Worked Problems in Binder Design: A Minibinder against a DUF4783 Domain

The target is a DUF4783 domain-containing protein from Prevotellaceae, and the binder is a 65-residue minibinder. The structures and the verdicts below are all computer predictions; no experiment stands behind them.

Target sequence: MKKLLIALAMFASLSASAKQDADVLGVAFGSTCEETVQKLSKDYGTPKTQSADKLVYLNEMFEGFKADRVELGFQEVQGTTKLNQARFYFVCPSKAAAIAKMKSLAKKMETHYSVSYDEEDGGTAFYKGGSSPLGIGSLFTIFVSPYQGKWTCQLRYGKFQY
Starting binder sequence: QPPKGLSEDEYFDLLDKVWDIVIYKSSDSALALLDEKNLSEKDREWLEENIDYYAKIEKKFYRRR

Structure prediction before any mutation:
Amino acid sequence: MKKLLIALAMFASLSASAKQDADVLGVAFGSTCEETVQKLSKDYGTPKTQSADKLVYLNEMFEGFKADRVELGFQEVQGTTKLNQARFYFVCPSKAAAIAKMKSLAKKMETHYSVSYDEEDGGTAFYKGGSSPLGIGSLFTIFVSPYQGKWTCQLRYGKFQY
Amino acid sequence: QPPKGLSEDEYFDLLDKVWDIVIYKSSDSALALLDEKNLSEKDREWLEENIDYYAKIEKKFYRRR
């Protein structure tokens, strides 16, 4: 059986690694809010909501999956904004459907990144993968959580601190 | 003061903060945040349910100092 490993020693040596190319939707983490809006305008159009620290898009595609809600978050740094997080919500009618979505998303992400599976005591499972652009840790996690009598599958990048 | 229902955007904004607090601090800190917000009983219950789930998710996001 092939195992997908994310070695902690690899993370400790990131200072010697090649320049990171961590992105989401083709937008590099660290991009300004204006750059992000411009880059996404072709595929996502105008955001539902645009504020100083957040963009919200509804009903948009991620790698062939329809996300009910996409949030892009920004950290303000010295008078500019830097993309530091992204959150995709996939609303599902049941926990089983959300878990199936999580597994499908994890398989898609394995085409781009090293992805590992983890299960906490008490049976909650999640996936994590990629490498943080700024330090030790994963680029993203995929998990399920309750949502107002339904369930979500969530894909989360970050939160990264510049 | 009377409880206030959350709009969809307000709910997701708070959910995002709750997630960060559970992952980077603790479930107790997330519950304390909810205590500060004067939430409706239903919104509180939904967010507490999420805190329980987030507490079981890996806390391996490490930030450089």

Two binder helices make the starting interface. Helix 1 sets D9, D13, D16 and D20 against basic target residues, among them K48, K54, R69, R87 and K159, while F12 and W19 pack nearby. Helix 3 lays Y53, Y54, I57 and F61 over a greasier patch that includes the target's F126, F143, P146 and W151. N50 hydrogen-bonds at S145 and P146, and K60 pairs with D118. Every mutation below is in the binder. Each design is compared with the parent, meaning the best design so far.

1. Problem: Is N50H/Y54F an upgrade? Solution: No, a predicted downgrade, so the parent stays. Both residues sit on helix 3. In the parent, N50 hydrogen-bonds to the target's S145 and to the backbone of P146, while Y54 packs on F143 and hydrogen-bonds to Q154. The variant has no reliable modelled pose, so its new contacts are unknown. Phenylalanine cannot replace tyrosine's hydroxyl hydrogen bond, which may contribute, but the pair cannot be separated here.

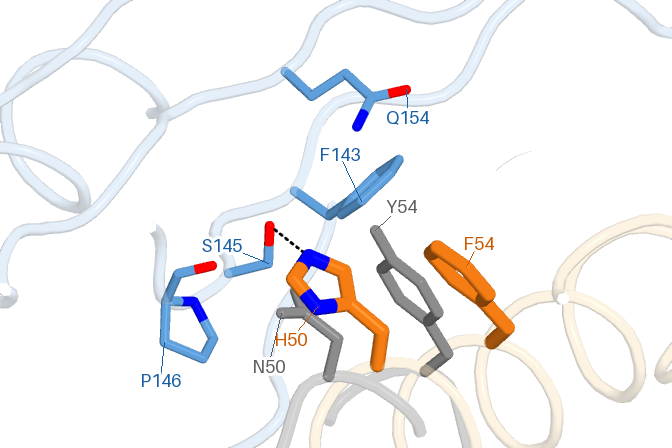
Close-up of N50H/Y54F, with target residues F143, S145, P146 and Q154; the old side chain is gray, the new one orange and the target blue. Here and below, any dashes link polar atoms that lie close in one sampled model; the text counts only contacts that most of the models share.

2. Problem: Tag the N50H variant with one of: better, worse, tie. Solution: Worse, by prediction; N50 is kept. This tests the histidine alone. H50 still hydrogen-bonds to the target's S145 and also packs on it, but the bond to the backbone of P146 is gone. Elsewhere, W19 no longer packs on F143. The lost polar contact with P146 is a plausible reason for the drop.

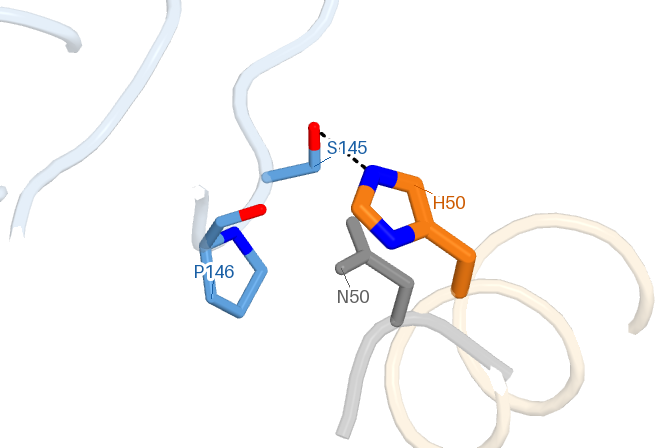
Close-up of N50H, with target residues S145 and P146.

3. Problem: After D16E/W19F, does the binder bind the target more or less avidly? Solution: More avidly, the prediction suggests, and both mutations enter the parent. On helix 1, D16 pairs with the target's K54 and R87 and hydrogen-bonds to Y89. E16 pairs with R87 and R156 instead, still near the like-charged E71. F19 keeps its packing on R156 but loses F143. Elsewhere, K60 gains a salt bridge to E120. The longer acid's reach to R156 may help, though the two changes are not separated.

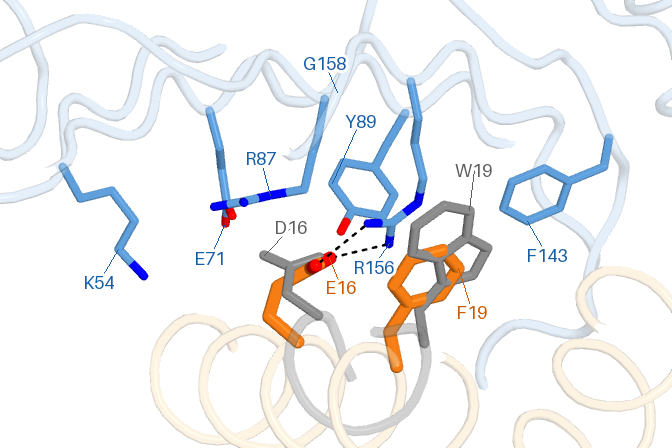
Close-up of D16E/W19F, with target residues K54, E71, R87, Y89, F143, R156 and G158.

4. Problem: Is Y54F/I57V an upgrade? Solution: No, a large downgrade is predicted, and neither mutation is kept. Both are on helix 3. F54 packs on the target's F143 just as Y54 does, and V57 touches F126 as well as F143. Y24 even gains a hydrogen bond to Q161, while Y11 loses its packing on Q148. The contact list does not account for so large a fall; valine's smaller side chain may fill the greasy patch less well.

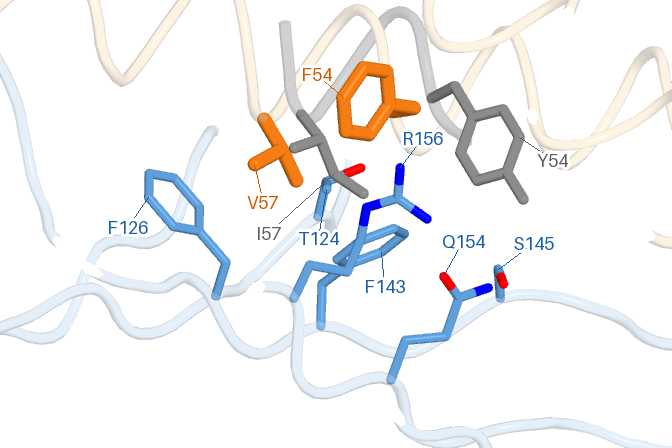
Close-up of I57V/Y54F, with target residues T124, F126, F143, S145, Q154 and R156.

5. Problem: Tag the K60L variant with one of: better, worse, tie. Solution: Better, by prediction, so L60 joins the parent. On helix 3, K60 makes salt bridges to the target's D118 and E120 and packs on F126. L60 gives up both charge pairs and packs on E119, E120 and F126. As this is a single mutation, the predicted gain belongs to it. Leucine's greasy side chain probably suits F126 well enough to outweigh the lost pairs.

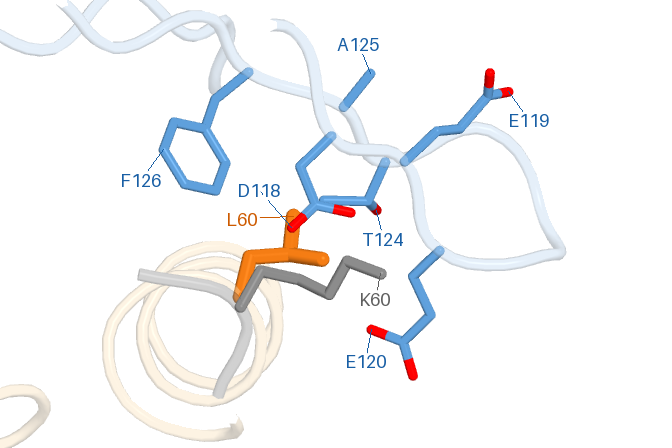
Close-up of K60L, with target residues D118, E119, E120, T124, A125 and F126.

6. Problem: After E16D/R63L, does the binder bind the target more or less avidly? Solution: Far less avidly, the prediction says; E16 and R63 remain. D16 on helix 1 keeps its salt bridges to the target's K54 and R87, and adds one to R156 and a hydrogen bond to Y89. R63, near the end of helix 3, has no steady contact before or after. Elsewhere, I57 loses F126 and L60 loses E119. Those losses fit a weaker greasy patch, but the contacts at the mutated positions do not explain the result.

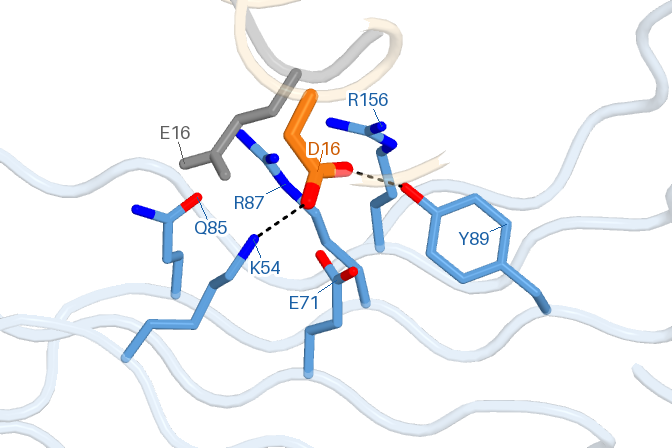
Close-up of E16D, with target residues K54, E71, Q85, R87, Y89 and R156.

7. Problem: Is L15P/R63K an upgrade? Solution: No, a large predicted downgrade; the parent is unchanged. L15 lies within helix 1 and only grazes the target's Y89, while R63 has no steady contact. No trustworthy pose is available for the variant. The likeliest reason is structural: proline is a poor fit inside a helix, and helix 1 carries much of the interface.

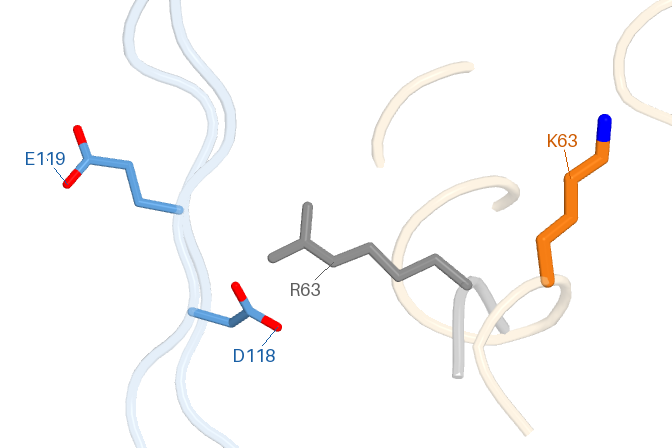
Close-up of R63K, laid onto the earlier design's pose, with target residues D118 and E119.

8. Problem: Tag the F12Q/F61L variant with one of: better, worse, tie. Solution: Worse, and by a wide predicted margin; both phenylalanines stay. F12 on helix 1 packs on the target's R69, Y89 and Y147, and F61 on helix 3 packs on F126 and T141. The variant's pose is too uncertain to read. Swapping aromatic F12 for polar glutamine probably costs packing, but F61L changes at the same time and the blame cannot be divided.

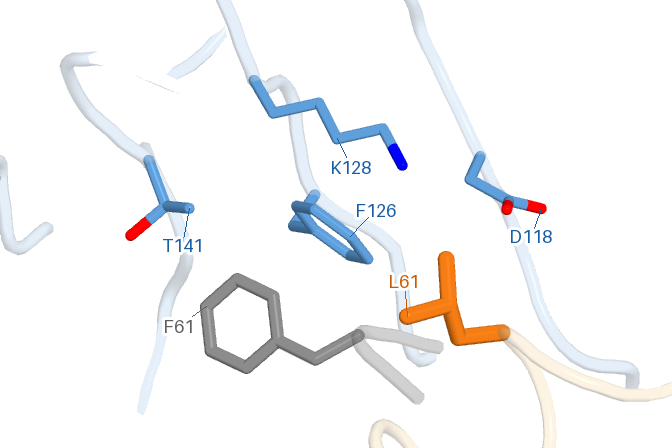
Close-up of F61L, laid onto the earlier design's pose, with target residues D118, F126, K128 and T141.

9. Problem: After D13E/K56A, does the binder bind the target more or less avidly? Solution: Much less avidly, according to the prediction; D13 and K56 are retained. D13 on helix 1 forms a salt bridge with the target's K54, and K56 on helix 3 packs on T124. The model does not settle on a pose for the variant. Glutamate keeps the charge, so charge alone does not explain the fall; alanine's short side chain may lose the T124 contact.

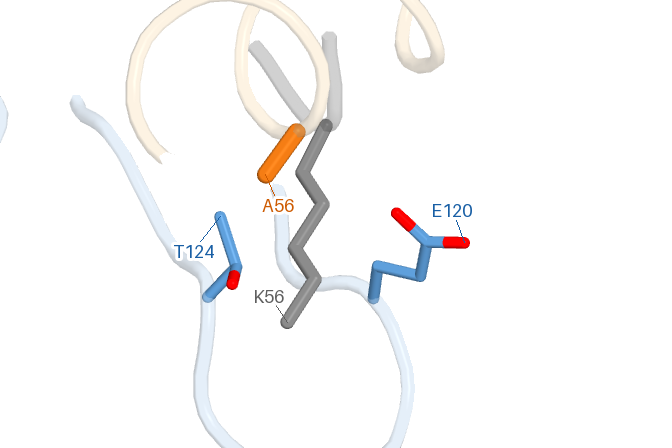
Close-up of K56A, laid onto the earlier design's pose, with target residues E120 and T124.

10. Problem: Is Y11D an upgrade? Solution: No, a severe downgrade in the prediction, so Y11 stays. This helix 1 tyrosine packs on the target's Y147 and Q148. No dependable pose shows what D11 does instead. With only one mutation, the fall can be assigned to this position: a small charged side chain is a likely poor substitute for an aromatic ring beside Y147.

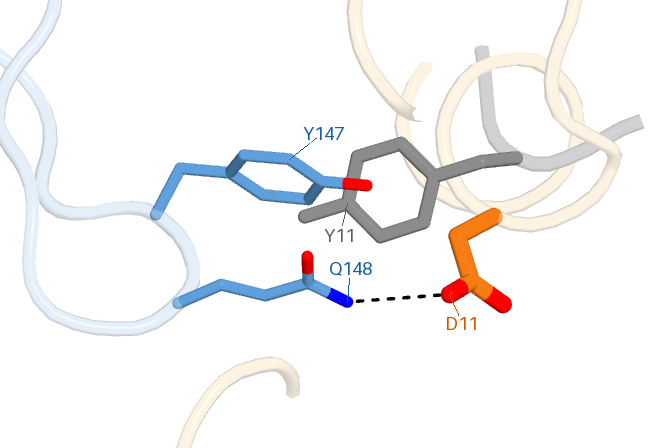
Close-up of Y11D, with target residues Y147 and Q148.

11. Problem: Tag the K56L/K59Y variant with one of: better, worse, tie. Solution: Worse, with a large predicted drop; both lysines are kept. On helix 3, K56 packs on the target's T124 and K59 makes a salt bridge with E120. The variant's interface cannot be modelled with confidence. Tyrosine carries no positive charge to pair with E120, which may matter, though K56L could be equally responsible.

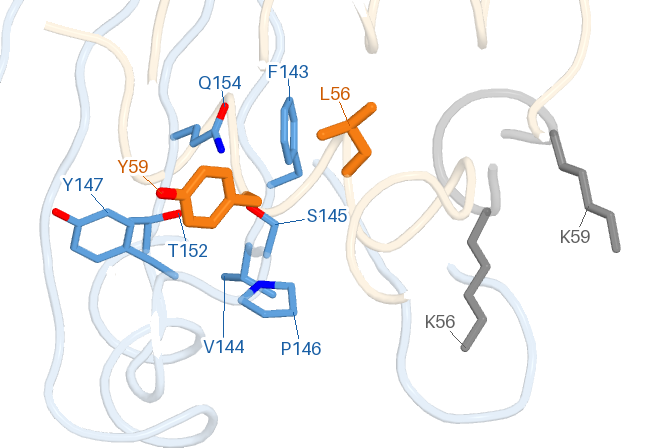
Close-up of K56L/K59Y, laid onto the earlier design's pose, with target residues F143, V144, S145, P146, Y147, T152 and Q154.

12. Problem: After Y11F/I57L/R63F, does the binder bind the target more or less avidly? Solution: Far less avidly, it is predicted, and none of the three is carried forward. Y11 packs on the target's Y147 and Q148, I57 packs on F126 and F143, and R63 has no steady contact. The new pose is unreliable. Y11F and I57L are both mild, greasy-for-greasy changes, so the size of the drop goes unexplained, and no single mutation can be blamed.

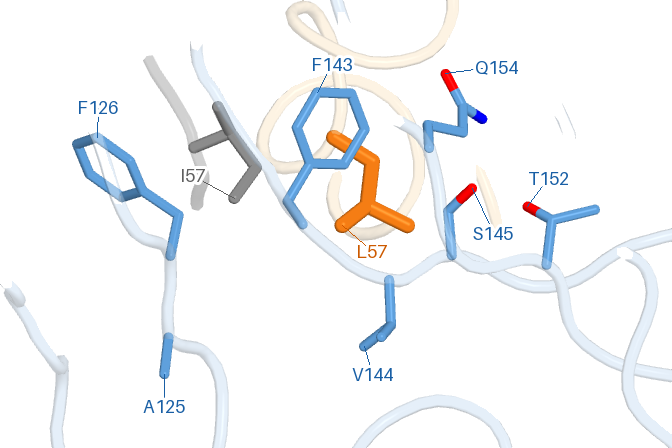
Close-up of I57L, laid onto the earlier design's pose, with target residues A125, F126, F143, V144, S145, T152 and Q154.

13. Problem: Is F19Y/Y53W/F61M an upgrade? Solution: Yes, a predicted upgrade, and all three mutations join the parent. Y19 on helix 1 still packs on the target's F143 and R156. On helix 3, Y53 trades a hydrogen bond to K95 for broader contact: W53 packs on T124, V144, S145, P146 and W151 and hydrogen-bonds to the backbone of V144. M61 keeps F126 but loses T141, and N50 loses its packing on P146. Tryptophan's larger aromatic surface is a likely contributor, not a proven one.

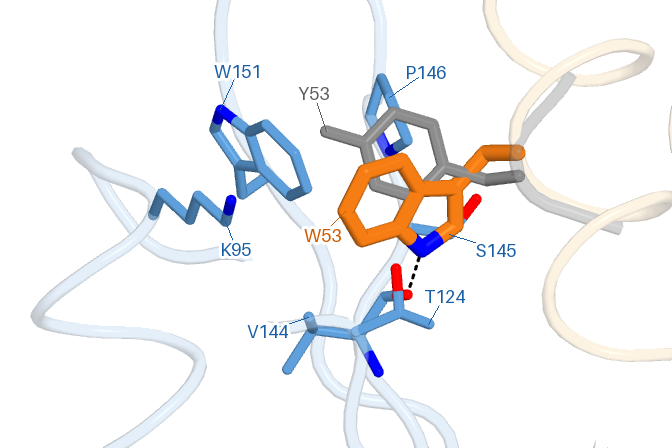
Close-up of Y53W, with target residues K95, T124, V144, S145, P146 and W151.

14. Problem: Tag the I57L/R64N variant with one of: better, worse, tie. Solution: Better, by prediction; both mutations are carried forward. L57 packs only on the target's F143, where I57 also reached T124 and F126. R64, near the end of helix 3, merely grazes D118, whereas N64 hydrogen-bonds to D118, packs on D118 and F126, and uses its backbone to hydrogen-bond to K128. M61 gains F143 as Y54 loses it. The new polar contacts of N64 may drive the gain, but the pair is untested separately.

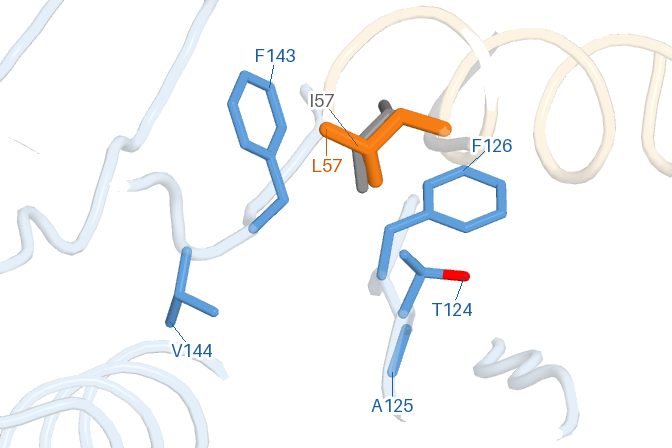
Close-up of I57L, with target residues T124, A125, F126, F143 and V144.

15. Problem: After E16D/L57F, does the binder bind the target more or less avidly? Solution: Less avidly, on the model's reckoning; E16 and L57 stay. D16 pairs with the target's K54 and R87 but gives up R156. F57 packs on both F126 and F143, yet M61 loses F143 and N64 loses F126. The bulkier ring at 57 may crowd its neighbours, though the shorter acid changes at the same time.

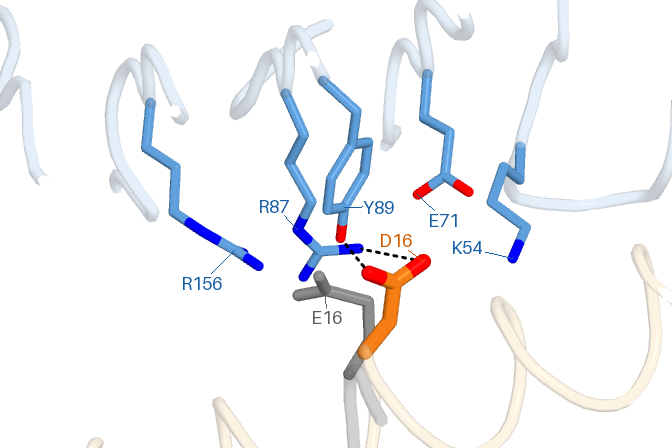
Close-up of E16D, with target residues K54, E71, R87, Y89 and R156.

16. Problem: Is Y19R/E49K/L60F an upgrade? Solution: No, a steep predicted downgrade, with nothing kept. Y19 packs on the target's F143 and R156, E49 packs on P146, and L60 covers D118, E119, T124, A125 and F126. The variant's pose is not reliable enough to compare. R19 would put positive charge beside R156, a plausible source of repulsion, but three mutations share the result.

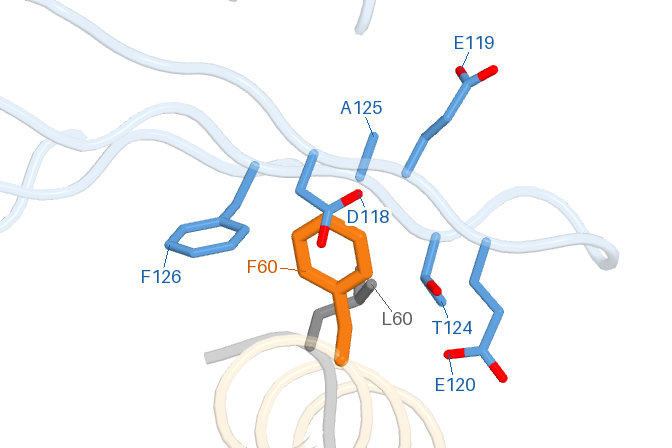
Close-up of L60F, laid onto the earlier design's pose, with target residues D118, E119, E120, T124, A125 and F126.

17. Problem: Tag the L57E variant with one of: better, worse, tie. Solution: Worse, by a large predicted margin, so L57 remains. E57 still packs on the target's F143. Elsewhere, N50 loses its hydrogen bond to S145, R63 loses one to the backbone of E119, and N64 no longer packs on F126. This single mutation isolates the position: a charged side chain is probably ill suited to the greasy surface of F143.

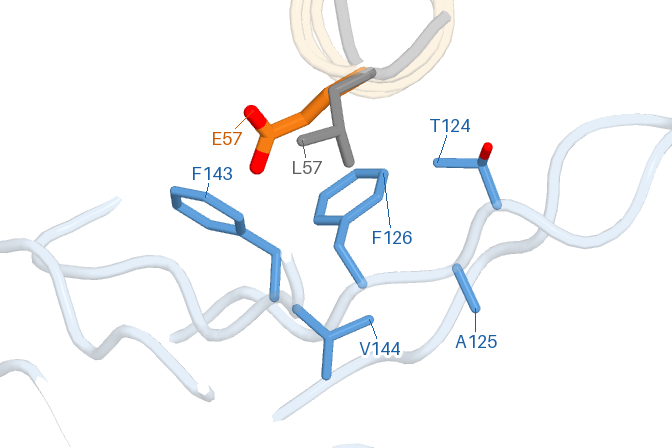
Close-up of L57E, with target residues T124, A125, F126, F143 and V144.

18. Problem: After D13N/E16K/M61R, does the binder bind the target more or less avidly? Solution: Much less avidly, the prediction indicates; the parent stands. D13 pairs with the target's K54, E16 pairs with R87 and R156, and M61 packs on F126 and F143. No firm pose exists for the variant. Removing one negative charge and reversing another beside basic residues likely hurts, while M61R puts charge on a greasy patch; the shares cannot be separated.

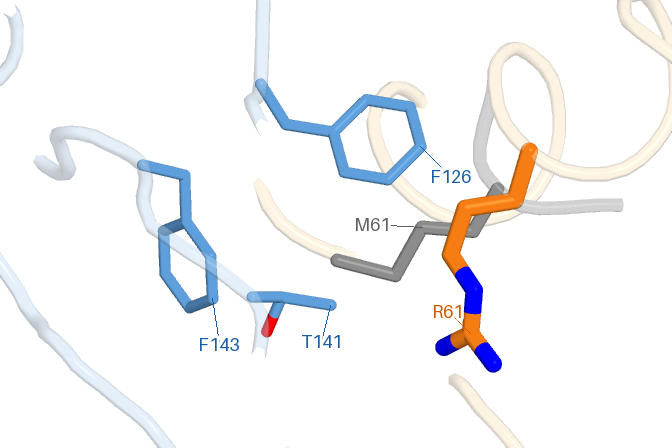
Close-up of M61R, laid onto the earlier design's pose, with target residues F126, T141 and F143.

The best design overall is therefore the parent from problem 14. It carries D16E, W19Y, Y53W, I57L, K60L, F61M and R64N, and is predicted to be far better than the start.

Final binder sequence: QPPKGLSEDEYFDLLEKVYDIVIYKSSDSALALLDEKNLSEKDREWLEENIDWYAKLEKLMYRNR

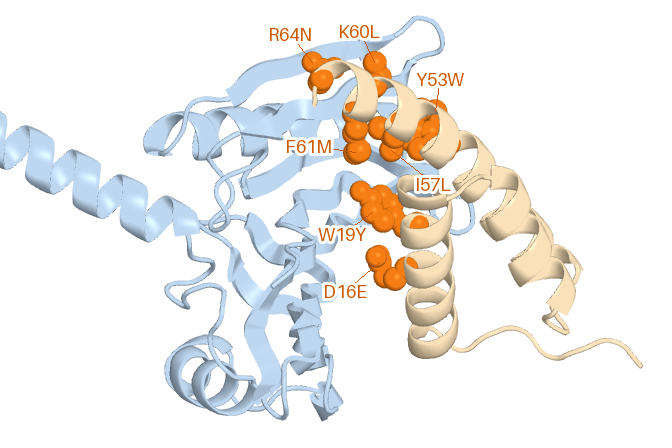
The whole final complex, with the target pale blue, the binder pale orange and the side chains that differ from the start shown as orange spheres.

What does this target want from a binder? The predictions favor two different faces. Helix 1 should be acidic where the target is basic: D9 meets K48 and R69, D13 meets K54, E16 meets R87 and R156, and D20 meets K159. Glutamate at 16 sits in the better design each time it is compared with aspartate, though always alongside another mutation. Between the acids, aromatic residues suit positions 11, 12 and 19. Y11D alone is predicted to be harmful; the evidence at 12 and 19 comes from combinations.

Helix 3 should be mostly greasy where it meets F126 and F143. Leucine at 60 is the clearest gain, having been tested alone. Leucine at 57 appears in both a better and a worse combination, so its value depends on context or partners, but glutamate there is clearly disfavored. Methionine at 61 and tryptophan at 53 belong to a favored combination without individual proof. Polar side chains still have a place at the edges: N50 at S145 is preferred to histidine, and N64 near D118 looks promising.

The predictions advise against charge on the greasy patch, proline within helix 1 and loss of the acids facing the basic residues. The cautions about proline and the acids rest on combined mutations. A longer contact list is no guarantee either, since some designs keep or gain contacts and still rank lower.